Biochemist: How does a nanobody grip a surface where greasy and aromatic side chains lie among acids, amides and backbone groups? Our target is a CENP-V/GFA domain-containing protein from Gammaproteobacteria.

Target: MSFHGSCLCGKITFAVTEFEPLVGHCHCTMCRKFHGAAFSTFADVKLANFKWLSGAALLKSYQASNNTIRQFCQHCGSSLTFCSSYNSQDNTIEIALAAFDDDINISPDAHIYTDTKVNWLKLNDGLPQYLQYRDSTQENK

Starting nanobody: QLQLVESGGGLVQAGGSMRLSCAASRNIKYYPVGWHRQAPGKQRELVAKIIDDDTDYADSVKGRFTISRDNTKNTVYLQMNSLKVEDTAVYYCAAFTGMHGRAYWGQGTQVTVSS

Predicted complex (target, then binder):
């Protein structure tokens, strides 16, 4: 079973066959700015389970000072991937969950880095809200 | 599987100093690492963090604690000076392991500050 996704303009397409089990909503400042959103949601995927199907030449990369690489479509600007040094060591890539066109069989289980959450969004989905990484201090509700 | 092992805790008199170590089983050079502590009956709290060269501290320890990293040894340190009785806690290190926010935690090391 493959799950398919694309960028906004449709020129870049990809497929995932299996997700790693943990998905989080990341409220860190870099994720907010890269996506232009209150938070980003990525799923972790082993490279063996991920394929670019078309348009990979349109990918552009931004490398942060900590060697994290974020890829986006150079034509439409859609934010698609995240790959840190940890991902590189484990042969994984993180895929923006909102870029899937198919219904997927995994869902977020937490909010992370809520210490930099925007003030104009109220979270009411009942998920744990960690101030930093998973299992750090939880914010009082 | 990333493993973290804390060491260096023990008994110290108020006003004293102590250095904690967090040894990683593999390279964590570019990962966020944090020191947390949990006093009896309290929630675990972040004490210090290091991301690349950027450090940040809880207000209760600023000017007294210093986090640092030795990438040749895959080790992160917490230098604790001017210790107070309220610094008594189990100290844990944690490393951020991905965008999904999973952290690997050590087993902790006890720090006890006597008056």
């Amino acid at each position: 079973m493959s799950f398919h996704g694309s960028c906004l303009c449709g020129k870049i397409t990809f497929a995932v066959t299996e997700f790693e089990p943990l998905v989080g909503h990341c409220h860190c400042t870099m994720c907010r700015k890269f996506h232009g959103a209150a938070f980003s949601t990525f799923a972790d995927v082993k490279l063996a389970n991920f394929k670019w199907l078309s348009g990979a030449a349109l990918l552009k990369s931004y490398q942060a000072s900590n060697n994290t690489i974020r890829q986006f479509c150079q034509h439409c600007g859609s934010s698609l991937t995240f790959c840190s040094s940890y991902n590189s060591q484990d042969n994984t890539i993180e895929i923006a969950l909102a870029a899937f066109d198919d219904d997927i069989n995994i869902s977020p289980d937490a909010h992370i880095y809520t210490d930099t959450k925007v003030n104009w969004l109220k979270l009411n989905d009942g998920l744990p809200q960690y101030l930093q990484y998973r299992d750090s201090t939880q914010e009082n509700k | 599987q990333l493993q973290l092992v804390e060491s260096g805790g023990g008994l110290v008199q108020a006003g004293g100093s102590m250095r904690l170590s967090c040894a990683a089983s593999r390279n964590i050079k570019y990962y966020p690492v944090g020191w947390h502590r949990q006093a009896p009956g309290k929630q675990r709290e972040l004490v210090a963090k290091i991301i690349d060269d950027d450090t940040d501290y809880a207000d209760s320890v600023k000017g007294r604690f210093t986090i640092s990293r030795d990438n040749t040894k895959n080790t992160v340190y917490l230098q604790m000076n001017s210790l107070k009785v309220e610094d008594t806690a189990v100290y844990y290190c944690a490393a951020f392991t991905g965008m999904h926010g999973r952290a690997y935690w050590g087993q902790g090391t006890q720090v006890t500050v006597s008056s």

Structural biologist: It needs to cover nonpolar surface without stranding polar groups. Every structure and outcome here is computed, not measured. Numbering runs sequentially along each chain, without an antibody scheme. The starting nanobody has no reliable placement on the target.

Biochemist: What does F96Q in CDR3 do?

Structural biologist: It is predicted to boost binding and becomes the running best. The binder now settles into a defined position, with Q96 lying against target Y113 and Y133 and hydrogen bonding to Y113. An amide plausibly suits these partly polar rings.

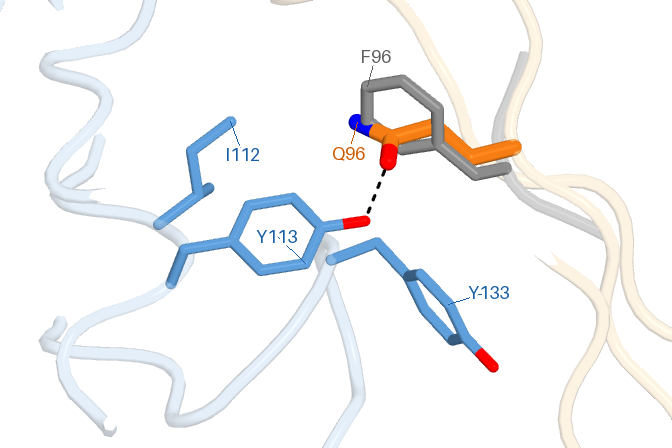
F96Q near target Y113 and Y133, with the old side chain gray, the new orange and target residues blue. In every panel, a dashed line is a polar contact in that particular model; the description keeps to bonds found in a majority of the models.

Biochemist: And A103K, also in CDR3?

Structural biologist: A large predicted loss, so alanine stays. It rests against target Y133, whereas lysine leaves no dependable pose, perhaps for lack of room.

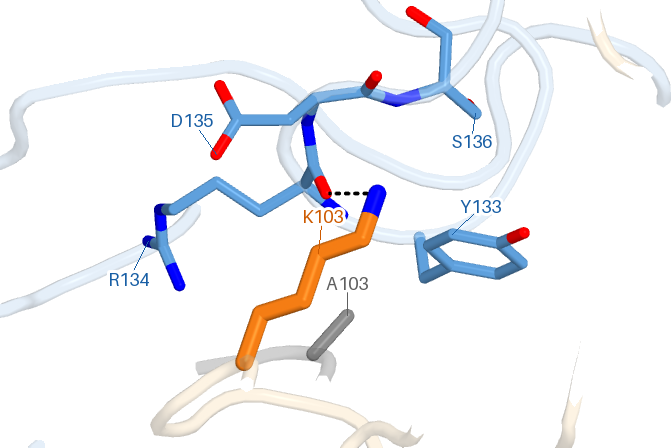
A103K beside target Y133, R134 and D135.

Biochemist: What about Y31A in CDR1 with R102P in CDR3?

Structural biologist: Predicted affinity is much higher, and both carry forward. Position 31 exchanges a hydrogen bond to target S85's backbone for one from its own backbone to target Y86, which also gains bonds from the backbones of binder K29 and Y30. R102 only grazes target R134, while proline meets target L22. Neither replacement can be credited alone.

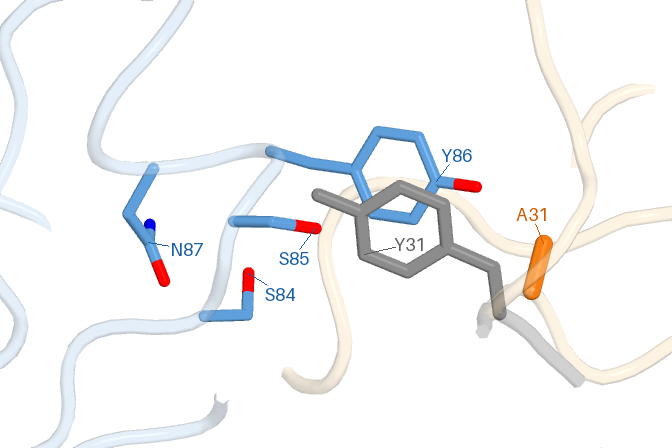
Y31A beside target S85 and Y86.

Biochemist: Suppose we combine P32V in CDR1, I51E in CDR2, and G98S and H100N in CDR3?

Structural biologist: The set is predicted to be beneficial and becomes the running best. The pose shifts. H100 contacts target C26, F42, F82 and E94; N100 instead lies by target L22 and V23, hydrogen bonding to D44 and the G24 and F42 backbones. E51 bonds to target N66, where isoleucine has no stable contact. V32 and S98 only brush the target, though individual contributions remain unresolved.

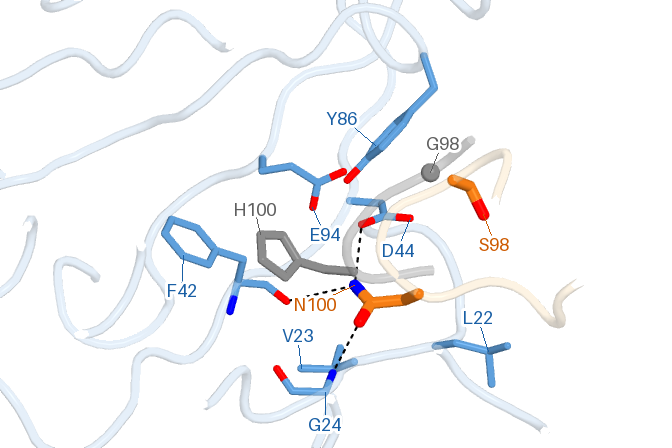
H100N and G98S among target G24, F42, D44 and Y86.

Biochemist: What if A31Y, Q96F, S98G and N100H restore those starting residues?

Structural biologist: That is predicted to diminish binding sharply, so none is kept. Position 96 loses its hydrogen bond to target Y113, position 100 loses its bond to target D44, and binder A103 loses its backbone pairing with target R134. Any of these could contribute.

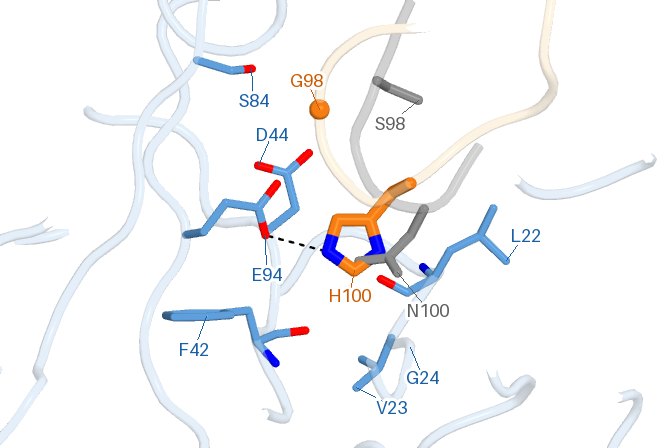
N100H and S98G with target L22, F42, D44 and S84.

Biochemist: How do K49N in CDR2, S98Y and A103R fare?

Structural biologist: Predicted affinity is far lower, and the running best stands. N49 bonds to target Q132, Y98 to target D90, and R103 forms a salt bridge with target D135. But the pose moves, and binder framework H36 leaves target Y133. The new bonds may not repay that disruption.

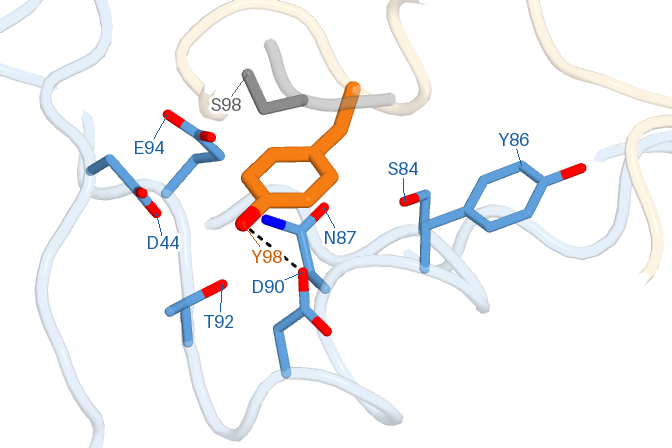
S98Y near target Y86, N87 and D90.

Biochemist: And K49V, S98F and N100Q?

Structural biologist: This candidate is predicted to be damaging and is dropped. V49 reaches target Q132, and F98 covers target D44, Y86 and N87. Q100 lacks asparagine's bonds to target D44 and F42. Covering an acid while removing its partner may be costly.

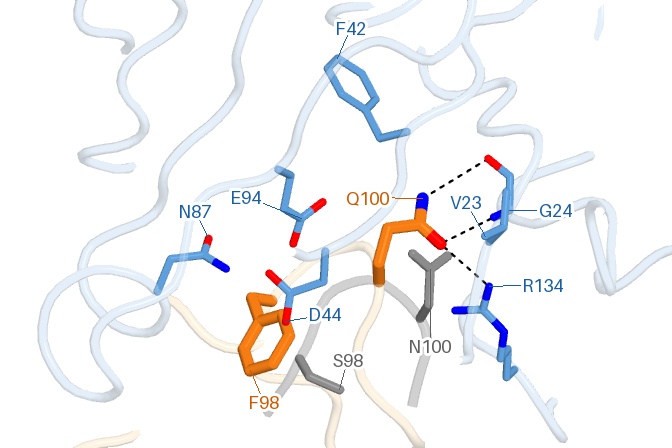
N100Q and S98F among target G24, F42, D44 and E94.

Biochemist: What does Q96F do alone?

Structural biologist: It brings a large predicted loss, so glutamine remains. Phenylalanine still touches target Y113 and Y133 but cannot hydrogen bond to Y113. Binder M99 and N100 also lose contacts, suggesting that the ring unsettles the loop.

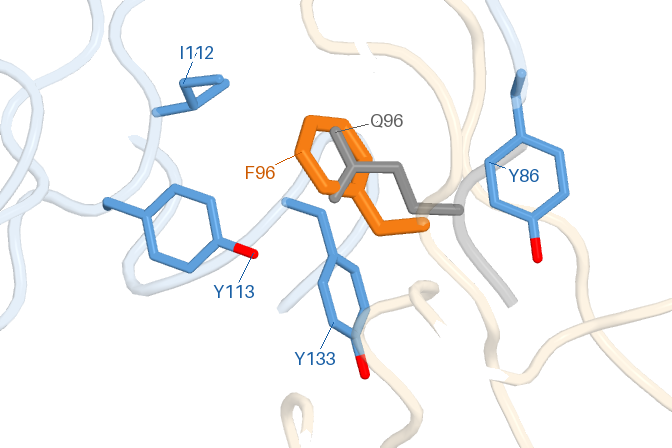
Q96F beside target Y113 and Y133.

Biochemist: How about T97N, S98T and N100P along CDR3?

Structural biologist: They are predicted to be strongly deleterious and are discarded. N97 and T98 lean on target Y86, and T98 bonds to target D44. Proline, however, cannot reproduce asparagine's bonds to the target backbone, and binder A103 loses its pairing with target R134. The rigid ring may distort the loop.

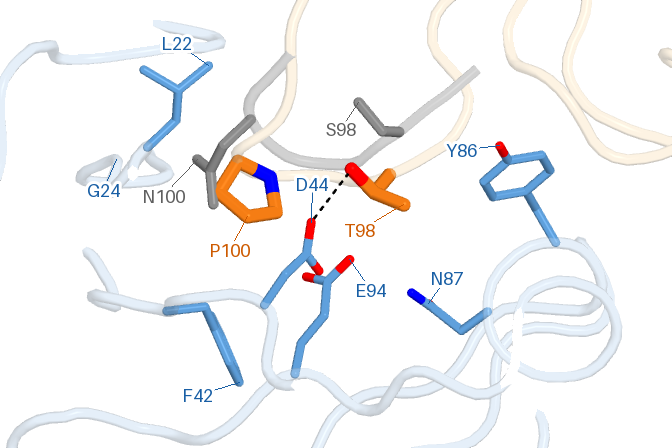
N100P and S98T with target G24, F42, D44 and Y86.

Biochemist: What happens with E51M and S98N?

Structural biologist: The pair is predicted to be neutral, leaving the running best unchanged. Position 51 trades its bond to target N66 for contact with target M30. N98 gains bonds to target N87 and D90, while binder N100 loses target D44. These exchanges may cancel.

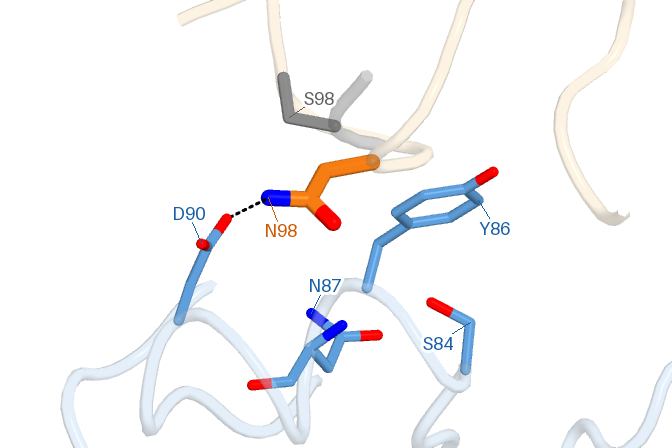
S98N near target Y86, N87 and D90.

Biochemist: And A103Q?

Structural biologist: Predicted affinity falls steeply, so alanine is retained. Its contact with target Y133 and backbone bond to target R134 give way to an uncertain placement. Since uncharged glutamine behaves like lysine, size is the likelier problem.

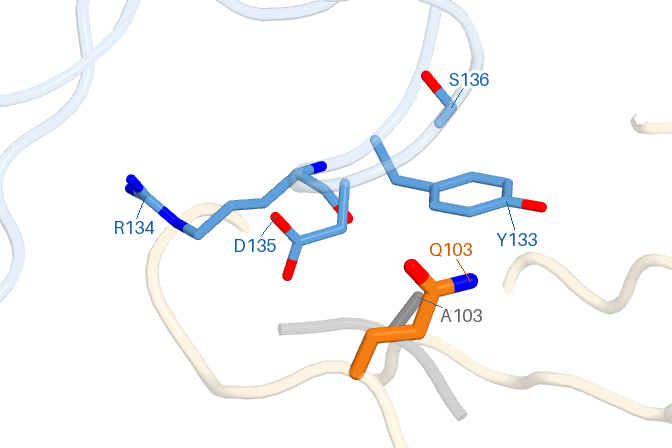
A103Q beside target Y133, R134 and D135.

Biochemist: What of Y30F in CDR1 with T97I?

Structural biologist: A predicted loss, and neither is kept. The ring at position 30 moves from target S85 and Q89 to N66 and N67, while I97 makes fuller contact with target Y86. Binder M99 and N100 lose contacts, which may explain the cost.

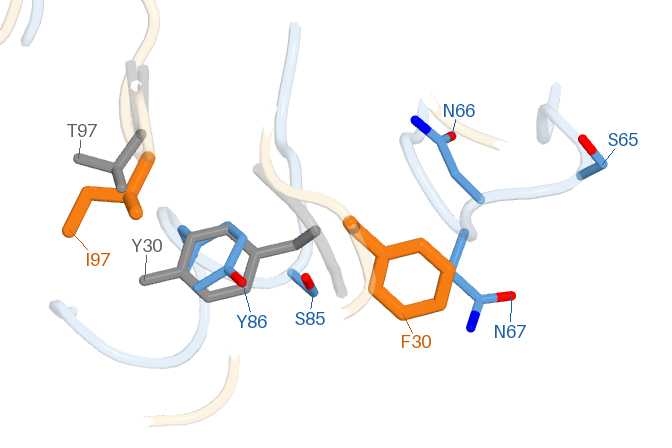
Y30F and T97I near target N66, N67 and Y86, with the old binder laid onto the new pose.

Biochemist: How does Q96A with M99R compare?

Structural biologist: It is predicted to be tolerated, without a gain, and is not adopted. A96 loses the bond to target Y113. R99 keeps much of methionine's packing and forms a salt bridge with target E94, though it approaches the target's like-charged R70. Arginine may compensate, or alanine may simply fit position 96 better than phenylalanine.

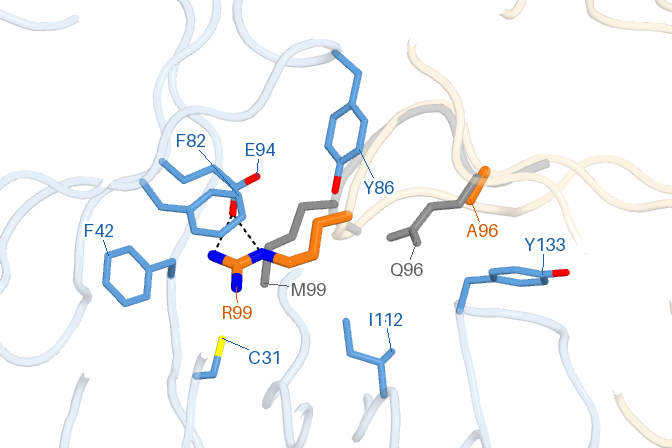
M99R and Q96A among target F82, Y86, E94 and Y133.

Biochemist: And E51Q, N100F and P102D?

Structural biologist: Together they are predicted to be advantageous, giving a new running best. Q51 keeps the bond to target N66 and adds one to S84. F100 gives up asparagine's side-chain bonds but nestles against target L22, V23, G24, F42 and I112, so nonpolar burial plausibly pays for them. D102 rests on target D135, which proline only skims. The credit cannot be divided.

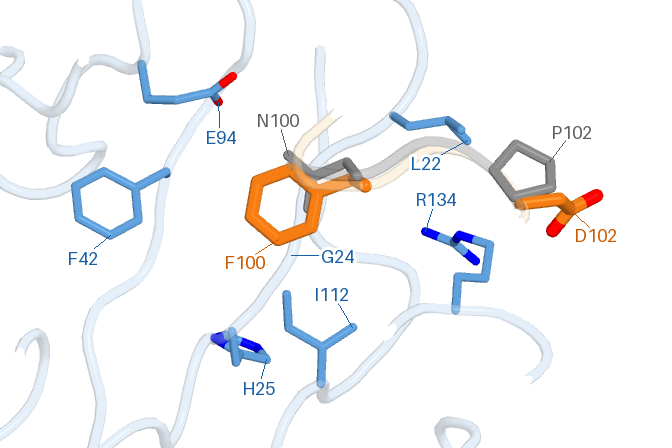
N100F and P102D with target L22, F42, I112 and R134.

Biochemist: What does D102N change?

Structural biologist: Predicted affinity is about the same, so aspartate stays. Both residues lie against target D135, suggesting that repulsion between the acids matters little here.

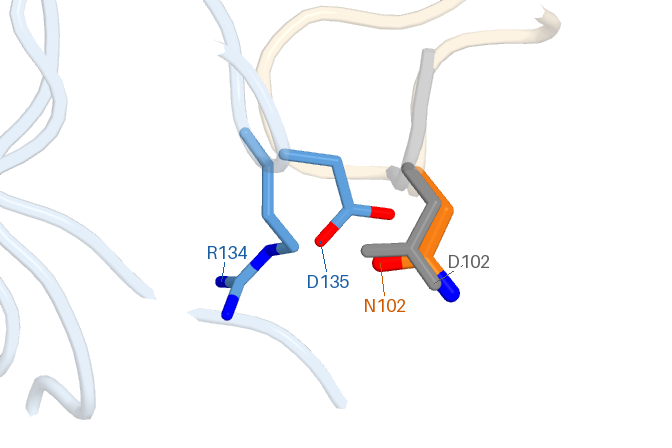
D102N beside target R134 and D135.

Biochemist: And T97D?

Structural biologist: It is predicted to diminish binding, so threonine stays. Both only graze target Y86 and D90, and the contacts do not explain the result. Repulsion from D90 is one possibility.

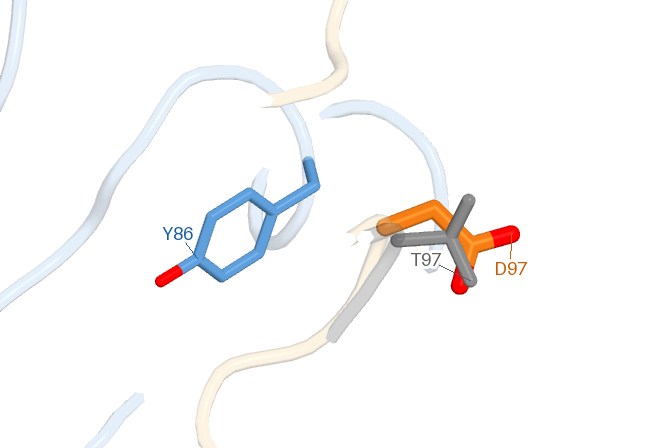
T97D near target Y86.

Biochemist: Which design is best overall?

Structural biologist: The one carrying Y31A, P32V, I51Q, F96Q, G98S, H100F and R102D relative to the start. Its interface is confidently modelled, and its predicted binding is far stronger.

Final nanobody: QLQLVESGGGLVQAGGSMRLSCAASRNIKYAVVGWHRQAPGKQRELVAKIQDDDTDYADSVKGRFTISRDNTKNTVYLQMNSLKVEDTAVYYCAAQTSMFGDAYWGQGTQVTVSS

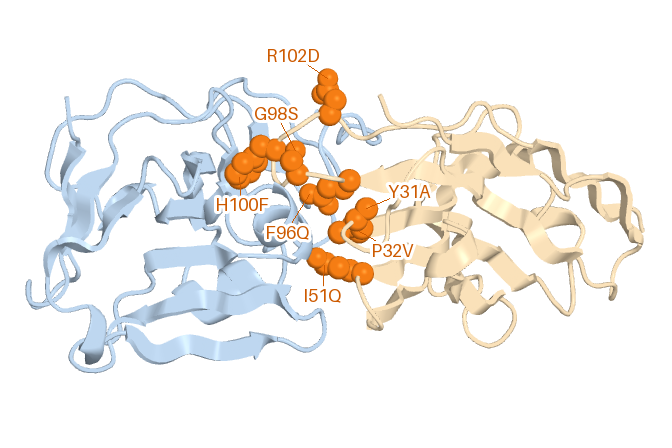
The final complex, with the target pale blue, the binder pale orange and side chains differing from the start as orange spheres.

Biochemist: So what does this target want from a binder?

Structural biologist: The predictions most clearly favor glutamine over phenylalanine at binder position 96, beside target Y113 and Y133, and a small alanine at 103, whose backbone pairs with target R134. Single replacements support both.

Combined replacements suggest a long side chain at 99, against target C26, F82 and Y86, phenylalanine at 100 for the target's L22, F42 and I112 patch, and a hydrogen-bonding residue at 51 facing target N66. Binder D52 and D54 add polar bonds nearby, while framework H36, R44 and W105 hold the target stretch from Y133 to T137.

The predictions disfavor bulk at 103, aspartate at 97 and, less certainly, aromatics at 98 or proline at 100. Extra hydrogen bonds or salt bridges are no assurance of a predicted gain when existing contacts are lost.